User: What is the target, and where does this nanobody sit on it?

Target: MIKDFKDKGLSELFETGKTSKIDQKMHQRIKVRLDRLEQAASPSDMRLPGFNFHPLSGFNPTRYTVHVNGPWCITFEFLNGDAYNVDFEQYH

Starting nanobody: EVQLVESGGGLVQPGRSLTLSCAASGFTIDDYAMGWYRQAPGKQRELVAAIIDGSIFYADSVKGRFTISRDNAKNSIYLQMNSLRPEDTALYYCAAADERTGEEYWGQGTQVTVSS

Structure prediction before any mutation:
């Protein structure tokens, strides 16, 4: 289960289905990825076609990333079936 | 050589059922995340259902109507689509991702059209 968000646009989109903080063209892709993350039992459950799931180096605890669109990714930590500090970030 | 071949698409009436099949060759599906995606004209491709290590995901729009399954002996996945609606009309793709490397393979797609 997702326990908390760092990004308010993500939390609004997940909880209400809409937000003005994130470009609407990305909303469907974000919703699908967050819905999968809500159901995931382990981080590897996010390793689906098109998600480009992988761990990020340099973090303790480990952070993971899945791709949304262009440079935009959803990042998170995962412990005992729960996702923490779910954020919406750009990568280069 | 790696291939994913979808079959079972067609024209069906609303409320009817259809089963899609995806046969994999060149790899064993045991080590892959497997999924069904669909793309309607003018829309983004969307994930419909996925299975990895027995963990299953369904998109909200299909939950309760569609069932994904895996048959490792036939190296295949299936999508049972019940209570079909016109909005389910799309080109349906089978896809695989290597659980270790993330390498992806995509099929050519099978058309499903739901119309009166």
């Amino acid at each position: 289960m997702i326990k908390d968000f760092k990004d308010k646009g993500l939390s609004e989109l997940f909880e209400t289905g809409k937000t003005s903080k994130i470009d609407q063209k990305m909303h469907q892709r974000i919703k699908v990825r967050l819905d999968r993350l809500e159901q995931a039992a382990s981080p590897s459950d996010m390793r689906l076609p098109g998600f480009n799931f992988h761990p990020l180096s340099g973090f303790n605890p480990t952070r993971y990333t899945v791709h949304v669109n262009g440079p935009w990714c959803i990042t998170f930590e995962f412990l005992n079936g729960d996702a923490y500090n779910v954020d919406f970030e750009q990568y280069h | 050589e790696v291939q994913l071949v979808e079959s079972g698409g067609g024209l069906v009436q609303p409320g009817r059922s259809l089963t899609l099949s995806c046969a994999a060759s060149g790899f064993t599906i045991d080590d892959y995340a497997m999924g069904w995606y669909r793309q309607a004209p003018g829309k983004q491709r969307e994930l419909v259902a996925a299975i990895i290590d027995g963990s299953i995901f369904y998109a909200d729009s299909v939950k309760g109507r569609f069932t994904i399954s895996r048959d490792n002996a036939k190296n295949s996945i299936y999508l049972q689509m019940n209570s079909l609606r016109p909005e389910d009309t799309a080109l349906y793709y089978c896809a695989a991702a290597d659980e270790r490397t993330g390498e992806e393979y995509w099929g050519q797609g099978t058309q499903v059209t739901v119309s009166s």

Model: The target is a bacterial plasmid maintenance system killer protein. Its site combines helical residues, including Val32, Asp35, Arg36, Gln39 and Asp45, with a loop running from Arg47 to Asn52. All structures and outcomes here come from comparing computed models, not from measurements. Numbering is sequential along each chain, rather than by an antibody scheme.

User: If I introduce I52D, I56T and F57Y into the nanobody, what happens to binding?

Model: Predicted binding increases. In CDR2, Asp52 trades isoleucine's packing against target Asp45 and Leu48 for a salt bridge to Arg36, despite the nearby negative charge of Asp45. Thr56 gains a backbone hydrogen bond to target Gln39, while Tyr57 keeps only phenylalanine's contact with Val32. The new polar bonds may outweigh the lost packing. This mutant becomes the baseline.

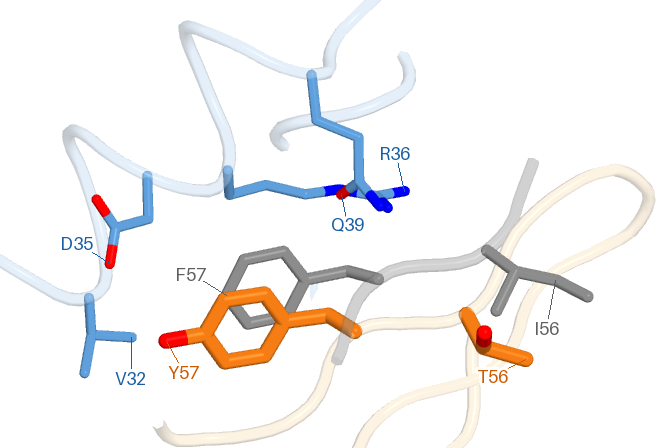
F57Y and I56T near target Val32, Asp35, Arg36 and Gln39, with old side chains gray, new ones orange and target residues blue. Throughout, dashed lines are the polar contacts of just the one model drawn; the text goes by what most predictions agree on, which may be fewer bonds.

User: Does the A95R, D98N, E99I mutant lose affinity?

Model: Yes, predicted affinity falls sharply, so the baseline stays. In its CDR3, Ala95 rests on target Pro49, Asp98 grazes Arg47, and Glu99's backbone bonds to Arg47. The mutant cannot be placed reliably, so crowding of the proline by Arg95 is only a guess.

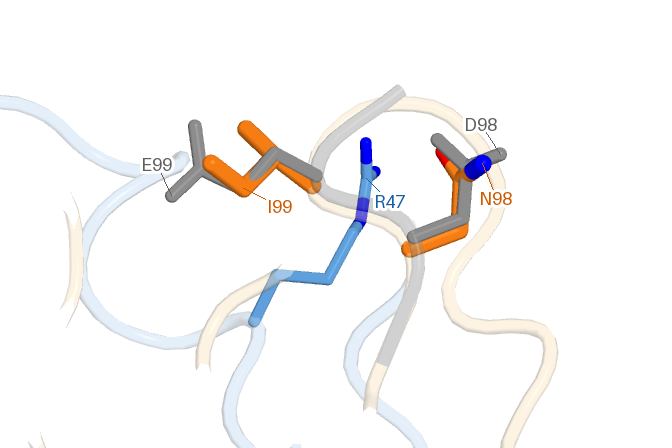
E99I and D98N near target Arg47, with the mutant overlaid on the baseline pose.

User: Compared with the baseline, does S55D with A97R improve binding?

Model: No, modelled binding declines steeply, and no dependable pose emerges. Baseline Ser55 hydrogen-bonds to target Arg36, and Ala97 lies against Pro49. A long, charged arginine may suit that nonpolar contact poorly, though either substitution could be responsible.

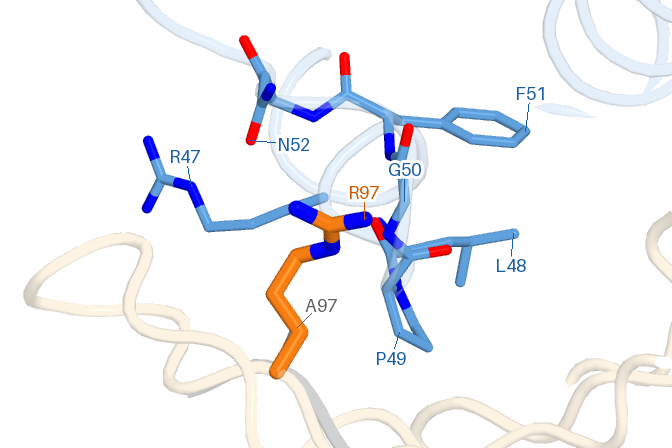
A97R beside the target loop from Arg47 to Asn52, overlaid on the baseline pose.

User: Are A33E, T56S and R100E predicted to strengthen or weaken binding?

Model: They are predicted to weaken it greatly. Baseline Ala33 touches target Leu48, while Thr56 and Arg100 make backbone hydrogen bonds to target Gln39 and Arg47. The new contacts are uncertain, but burying glutamate's charge against leucine could be costly.

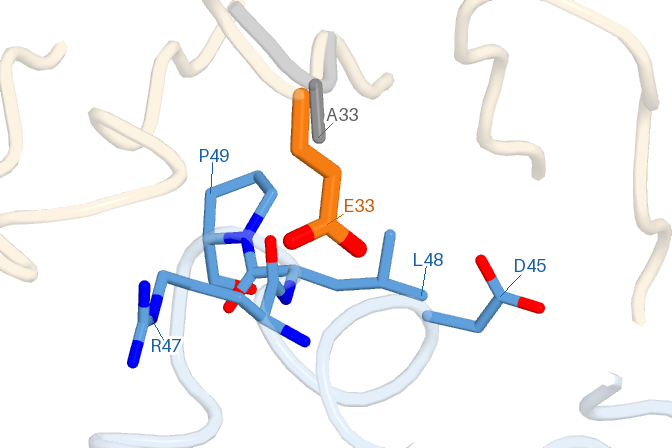
A33E near target Asp45, Arg47, Leu48 and Pro49, overlaid on the baseline pose.

User: Is the Y57F, A95T, G102D mutant a weaker or stronger partner?

Model: Much weaker, the prediction suggests. Phe57 adds packing on target Asp35 and Arg36, Thr95 still meets Pro49, and Asp102 loses glycine's faint touch on Arg47. Binder Asp52 loses both its salt bridge to Arg36 and its unfavorable closeness to Asp45. The missing bridge may contribute, but cannot be traced to one substitution.

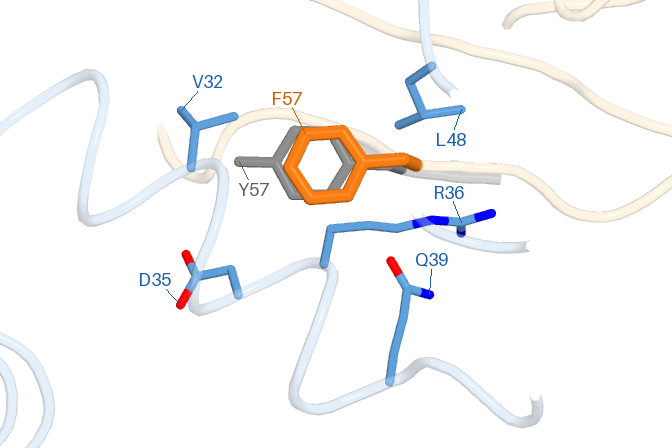
Y57F among target Val32, Asp35, Arg36, Gln39 and Leu48.

User: Suppose I introduce A33I, D52Y and S55G. What happens?

Model: Computed binding drops a long way, leaving no trustworthy pose. The binder gives up both side chains that bond to target Arg36, Asp52 and Ser55, and puts a bulkier residue where Ala33 meets target Leu48. Either could plausibly hurt.

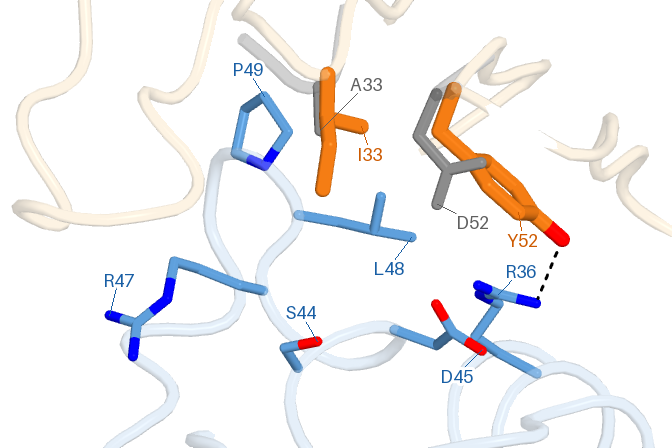
A33I and D52Y near target Arg36, Asp45, Arg47 and Leu48.

User: Does the Y32F, D52S mutant lose affinity?

Model: No, it gains predicted affinity and becomes the baseline. Ser52 replaces the salt bridge to target Arg36 with a hydrogen bond, and no longer holds a negative charge beside target Asp45. Binder position 32 makes no stable contact before or after. Relief of repulsion is therefore a likely explanation, although the substitutions are not tested separately.

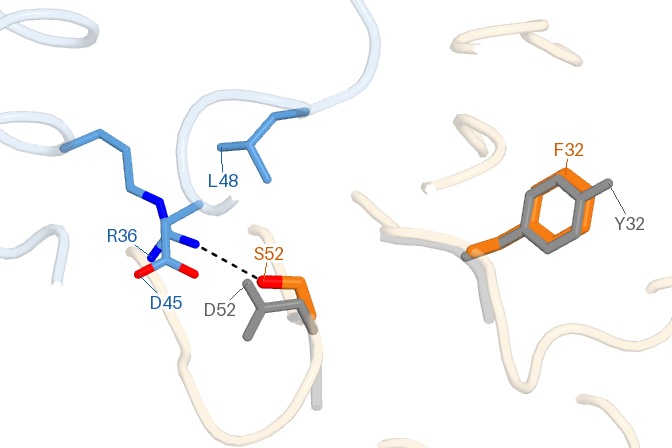
D52S and Y32F, shown with target Arg36, Asp45 and Leu48.

User: Against that baseline, do A33S, Y57W and E99I improve binding?

Model: Yes, predicted binding improves, and all three carry forward. Ser33 keeps alanine's contact with target Leu48 and adds a hydrogen bond to the Arg47 backbone. Trp57 covers target Val32 and Arg36, as the baseline tyrosine does, and adds a hydrogen bond to Asp35, which suits its indole NH. Ile99 retains the backbone bond to Arg47. Adding bonds while preserving packing may explain the gain.

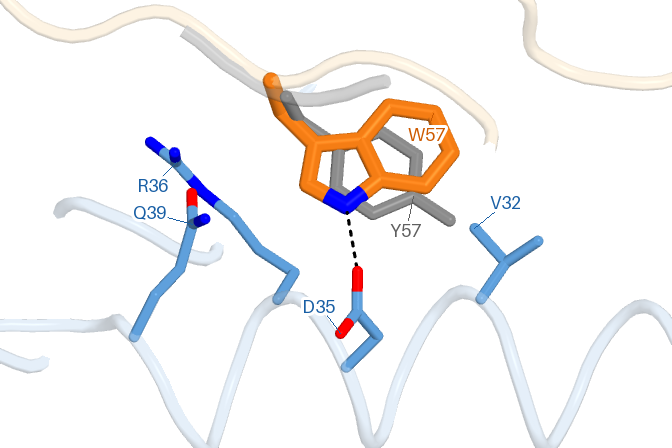
Y57W beside target Val32, Asp35, Arg36 and Gln39.

User: Should S52Y, W57H and A97W strengthen or weaken binding?

Model: They are predicted to weaken it severely, with no clear placement. Large rings replace Ser52 at target Arg36 and Ala97 at Pro49, while histidine offers less surface than Trp57 for covering Val32 and Arg36. Crowding and lost packing are both possible.

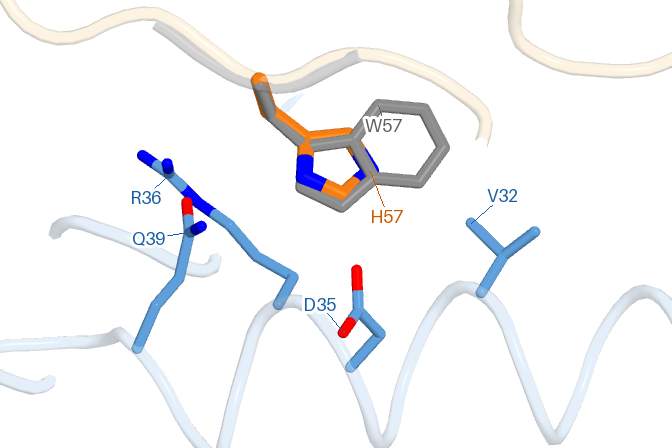
W57H near target Val32, Asp35, Arg36 and Gln39, overlaid on the baseline pose.

User: Do S33E, M34S and S52D make a weaker or stronger partner?

Model: A far weaker one in the model, and its pose is unresolved. Baseline Ser33 and Ser52 hydrogen-bond to target Arg47 and Arg36, while Met34 only brushes Pro49. The new acids may be repelled by target Asp45, and losing methionine could disturb the nanobody's core.

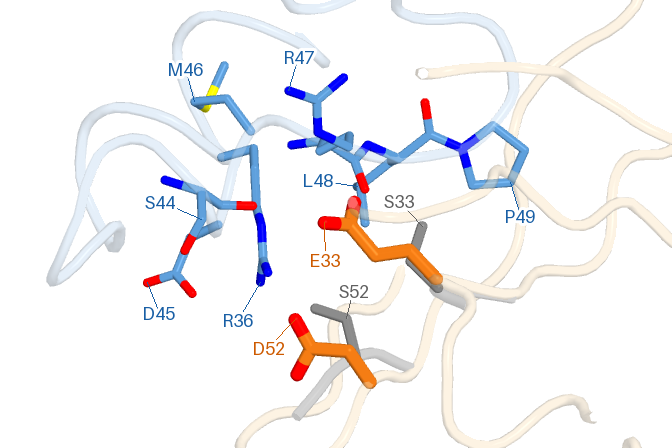
S33E and S52D near target Arg36, Asp45, Arg47 and Leu48, overlaid on the baseline pose.

User: What happens to binding if I introduce R100N and E104I?

Model: It is expected to decrease sharply. Baseline Arg100 hardly reaches target Arg47, but Glu104 lies against Pro49 and hydrogen-bonds to the Gly50 backbone. Isoleucine's side chain cannot make that bond, a possible cause that remains open without a reliable pose.

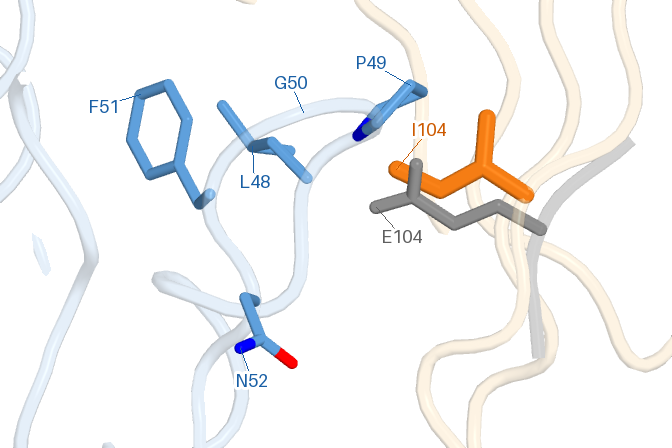
E104I beside the target loop from Leu48 to Asn52.

User: Does the A50I, I99Y, E104S mutant lose affinity?

Model: Yes, much of the predicted affinity is lost, and the placement is uncertain. Isoleucine may crowd target Leu48 where Ala50 fits, and serine may be too short to replace Glu104 at Pro49 and Gly50. Ile99 bonds to target Arg47 through its backbone, which tyrosine could in principle also do.

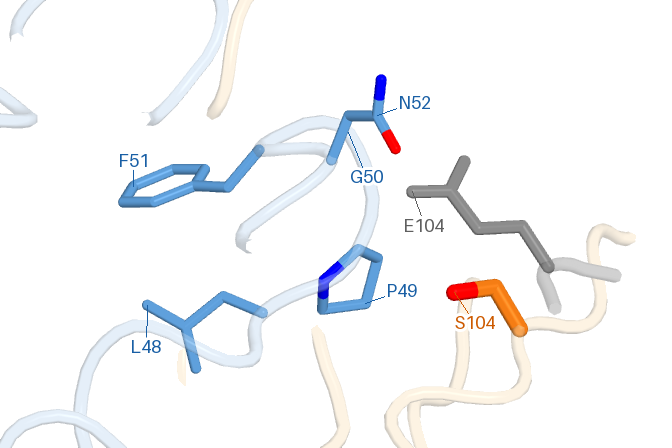
E104S near target Leu48, Pro49, Gly50, Phe51 and Asn52.

User: Do W57Y, A97G and I99E improve on the baseline?

Model: No, computed binding declines greatly, with no settled pose. Tyr57 and Glu99 both occur in earlier baselines, contacting target Val32 and Arg47, which casts suspicion on Gly97: it removes the methyl group touching Pro49 and adds flexibility. Losing tryptophan's bond to target Asp35 may also count.

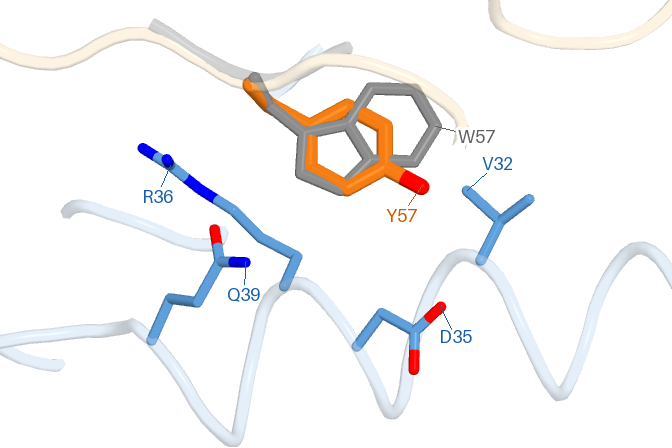
W57Y near target Val32, Asp35, Arg36 and Gln39, overlaid on the baseline pose.

User: Is W57Y with A97M and E104Q predicted to strengthen or weaken binding?

Model: It is predicted to weaken it greatly. Tyr57 packs against the target helix but lacks the hydrogen bond to Asp35. Met97 spreads across target Arg47, Leu48 and Pro49, while Gln104 keeps the Gly50 bond but leaves Pro49. Binder Ser33 also loses its contact with Leu48, so methionine's bulk may disrupt its neighbors' fit.

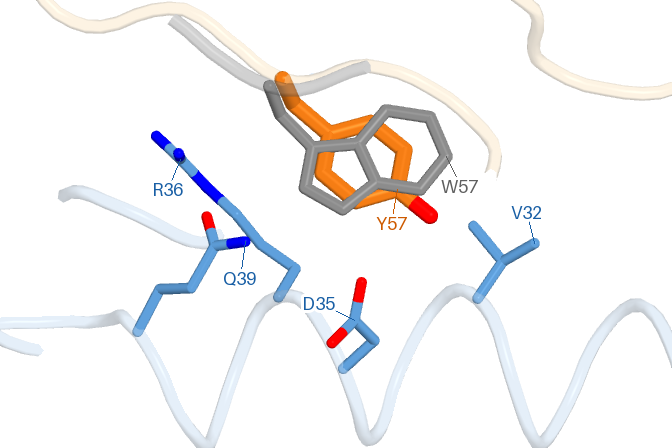
W57Y beside target Val32, Asp35, Arg36 and Gln39.

User: Is the S55F, R100W mutant a weaker or stronger partner?

Model: Weaker, it appears from the model. Phe55 swaps serine's hydrogen bond to target Arg36 for packing on Arg36 and Gln39, and Trp100 gains a backbone bond to Arg47. New contacts form with target Gln28, Arg29 and Asp35, but binder Leu47, Ala50 and Trp57 come away from target Phe51, Leu48 and Arg36, respectively. The binder seems to shift into a poorer fit.

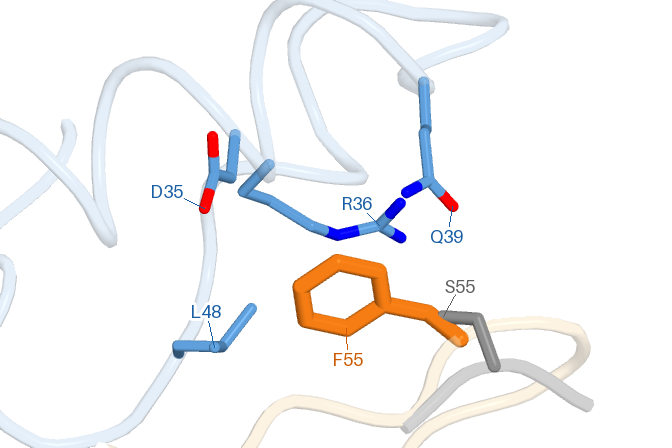
S55F near target Asp35, Arg36, Gln39 and Leu48, with the baseline binder overlaid on the new pose.

User: If I introduce S52Y, S55W and E104N, what happens to binding?

Model: Predicted binding decreases. Both serine hydrogen bonds to target Arg36 disappear: Tyr52 bonds to Asp45 instead, and Trp55 leans on Arg36, Gln39 and Leu48. Asn104 preserves glutamate's contacts. Binder Gln44 and Arg45 gain bonds to target Arg29, but binder Leu47, Ala50 and Trp57 lose the same packing as in the previous mutant, again suggesting that bulk displaces the binder.

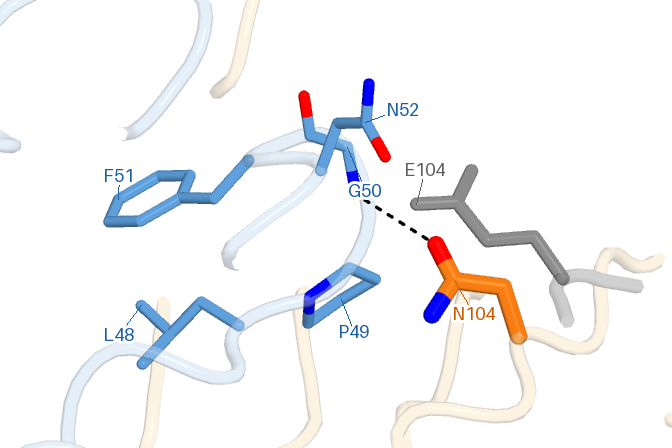
E104N beside the target loop from Leu48 to Asn52.

User: Which design is best overall?

Model: The baseline carrying Y32F, A33S, I52S, I56T, F57W and E99I relative to the start. Its predicted binding is far better than the starting nanobody's, and its interface is modelled with confidence.

Final nanobody: EVQLVESGGGLVQPGRSLTLSCAASGFTIDDFSMGWYRQAPGKQRELVAAISDGSTWYADSVKGRFTISRDNAKNSIYLQMNSLRPEDTALYYCAAADIRTGEEYWGQGTQVTVSS

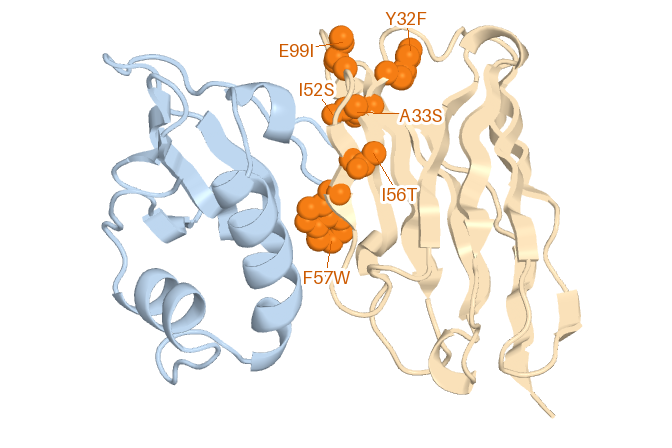
The whole final complex, with the target pale blue, the binder pale orange and side chains that differ from the start as orange spheres.

User: What does this target want from a binder?

Model: Along the helices, the predictions favor small, neutral hydrogen-bonding residues, Ser52 and Ser55, which engage target Arg36 without repelling Asp45. They also favor Trp57, which covers target Val32 and Arg36 and bonds to Asp35.

At the loop, they favor a close fit: binder Ser33 and Ala50 against target Leu48, binder Tyr37, Ala95 and Ala97 around Pro49, and binder Leu47 on Phe51. Hydrogen bonds secure it, from binder Ser33 and the Ile99 backbone to target Arg47, from Tyr37 to Pro49, and from Glu104 to Gly50.

They disfavor mutants with large rings at binder positions 52 or 55, bulk or charge at 33, larger residues at 50, 95 or 97, glycine at 97, or a replacement for Glu104. Because the substitutions always come in groups, these preferences are inferred patterns rather than isolated effects.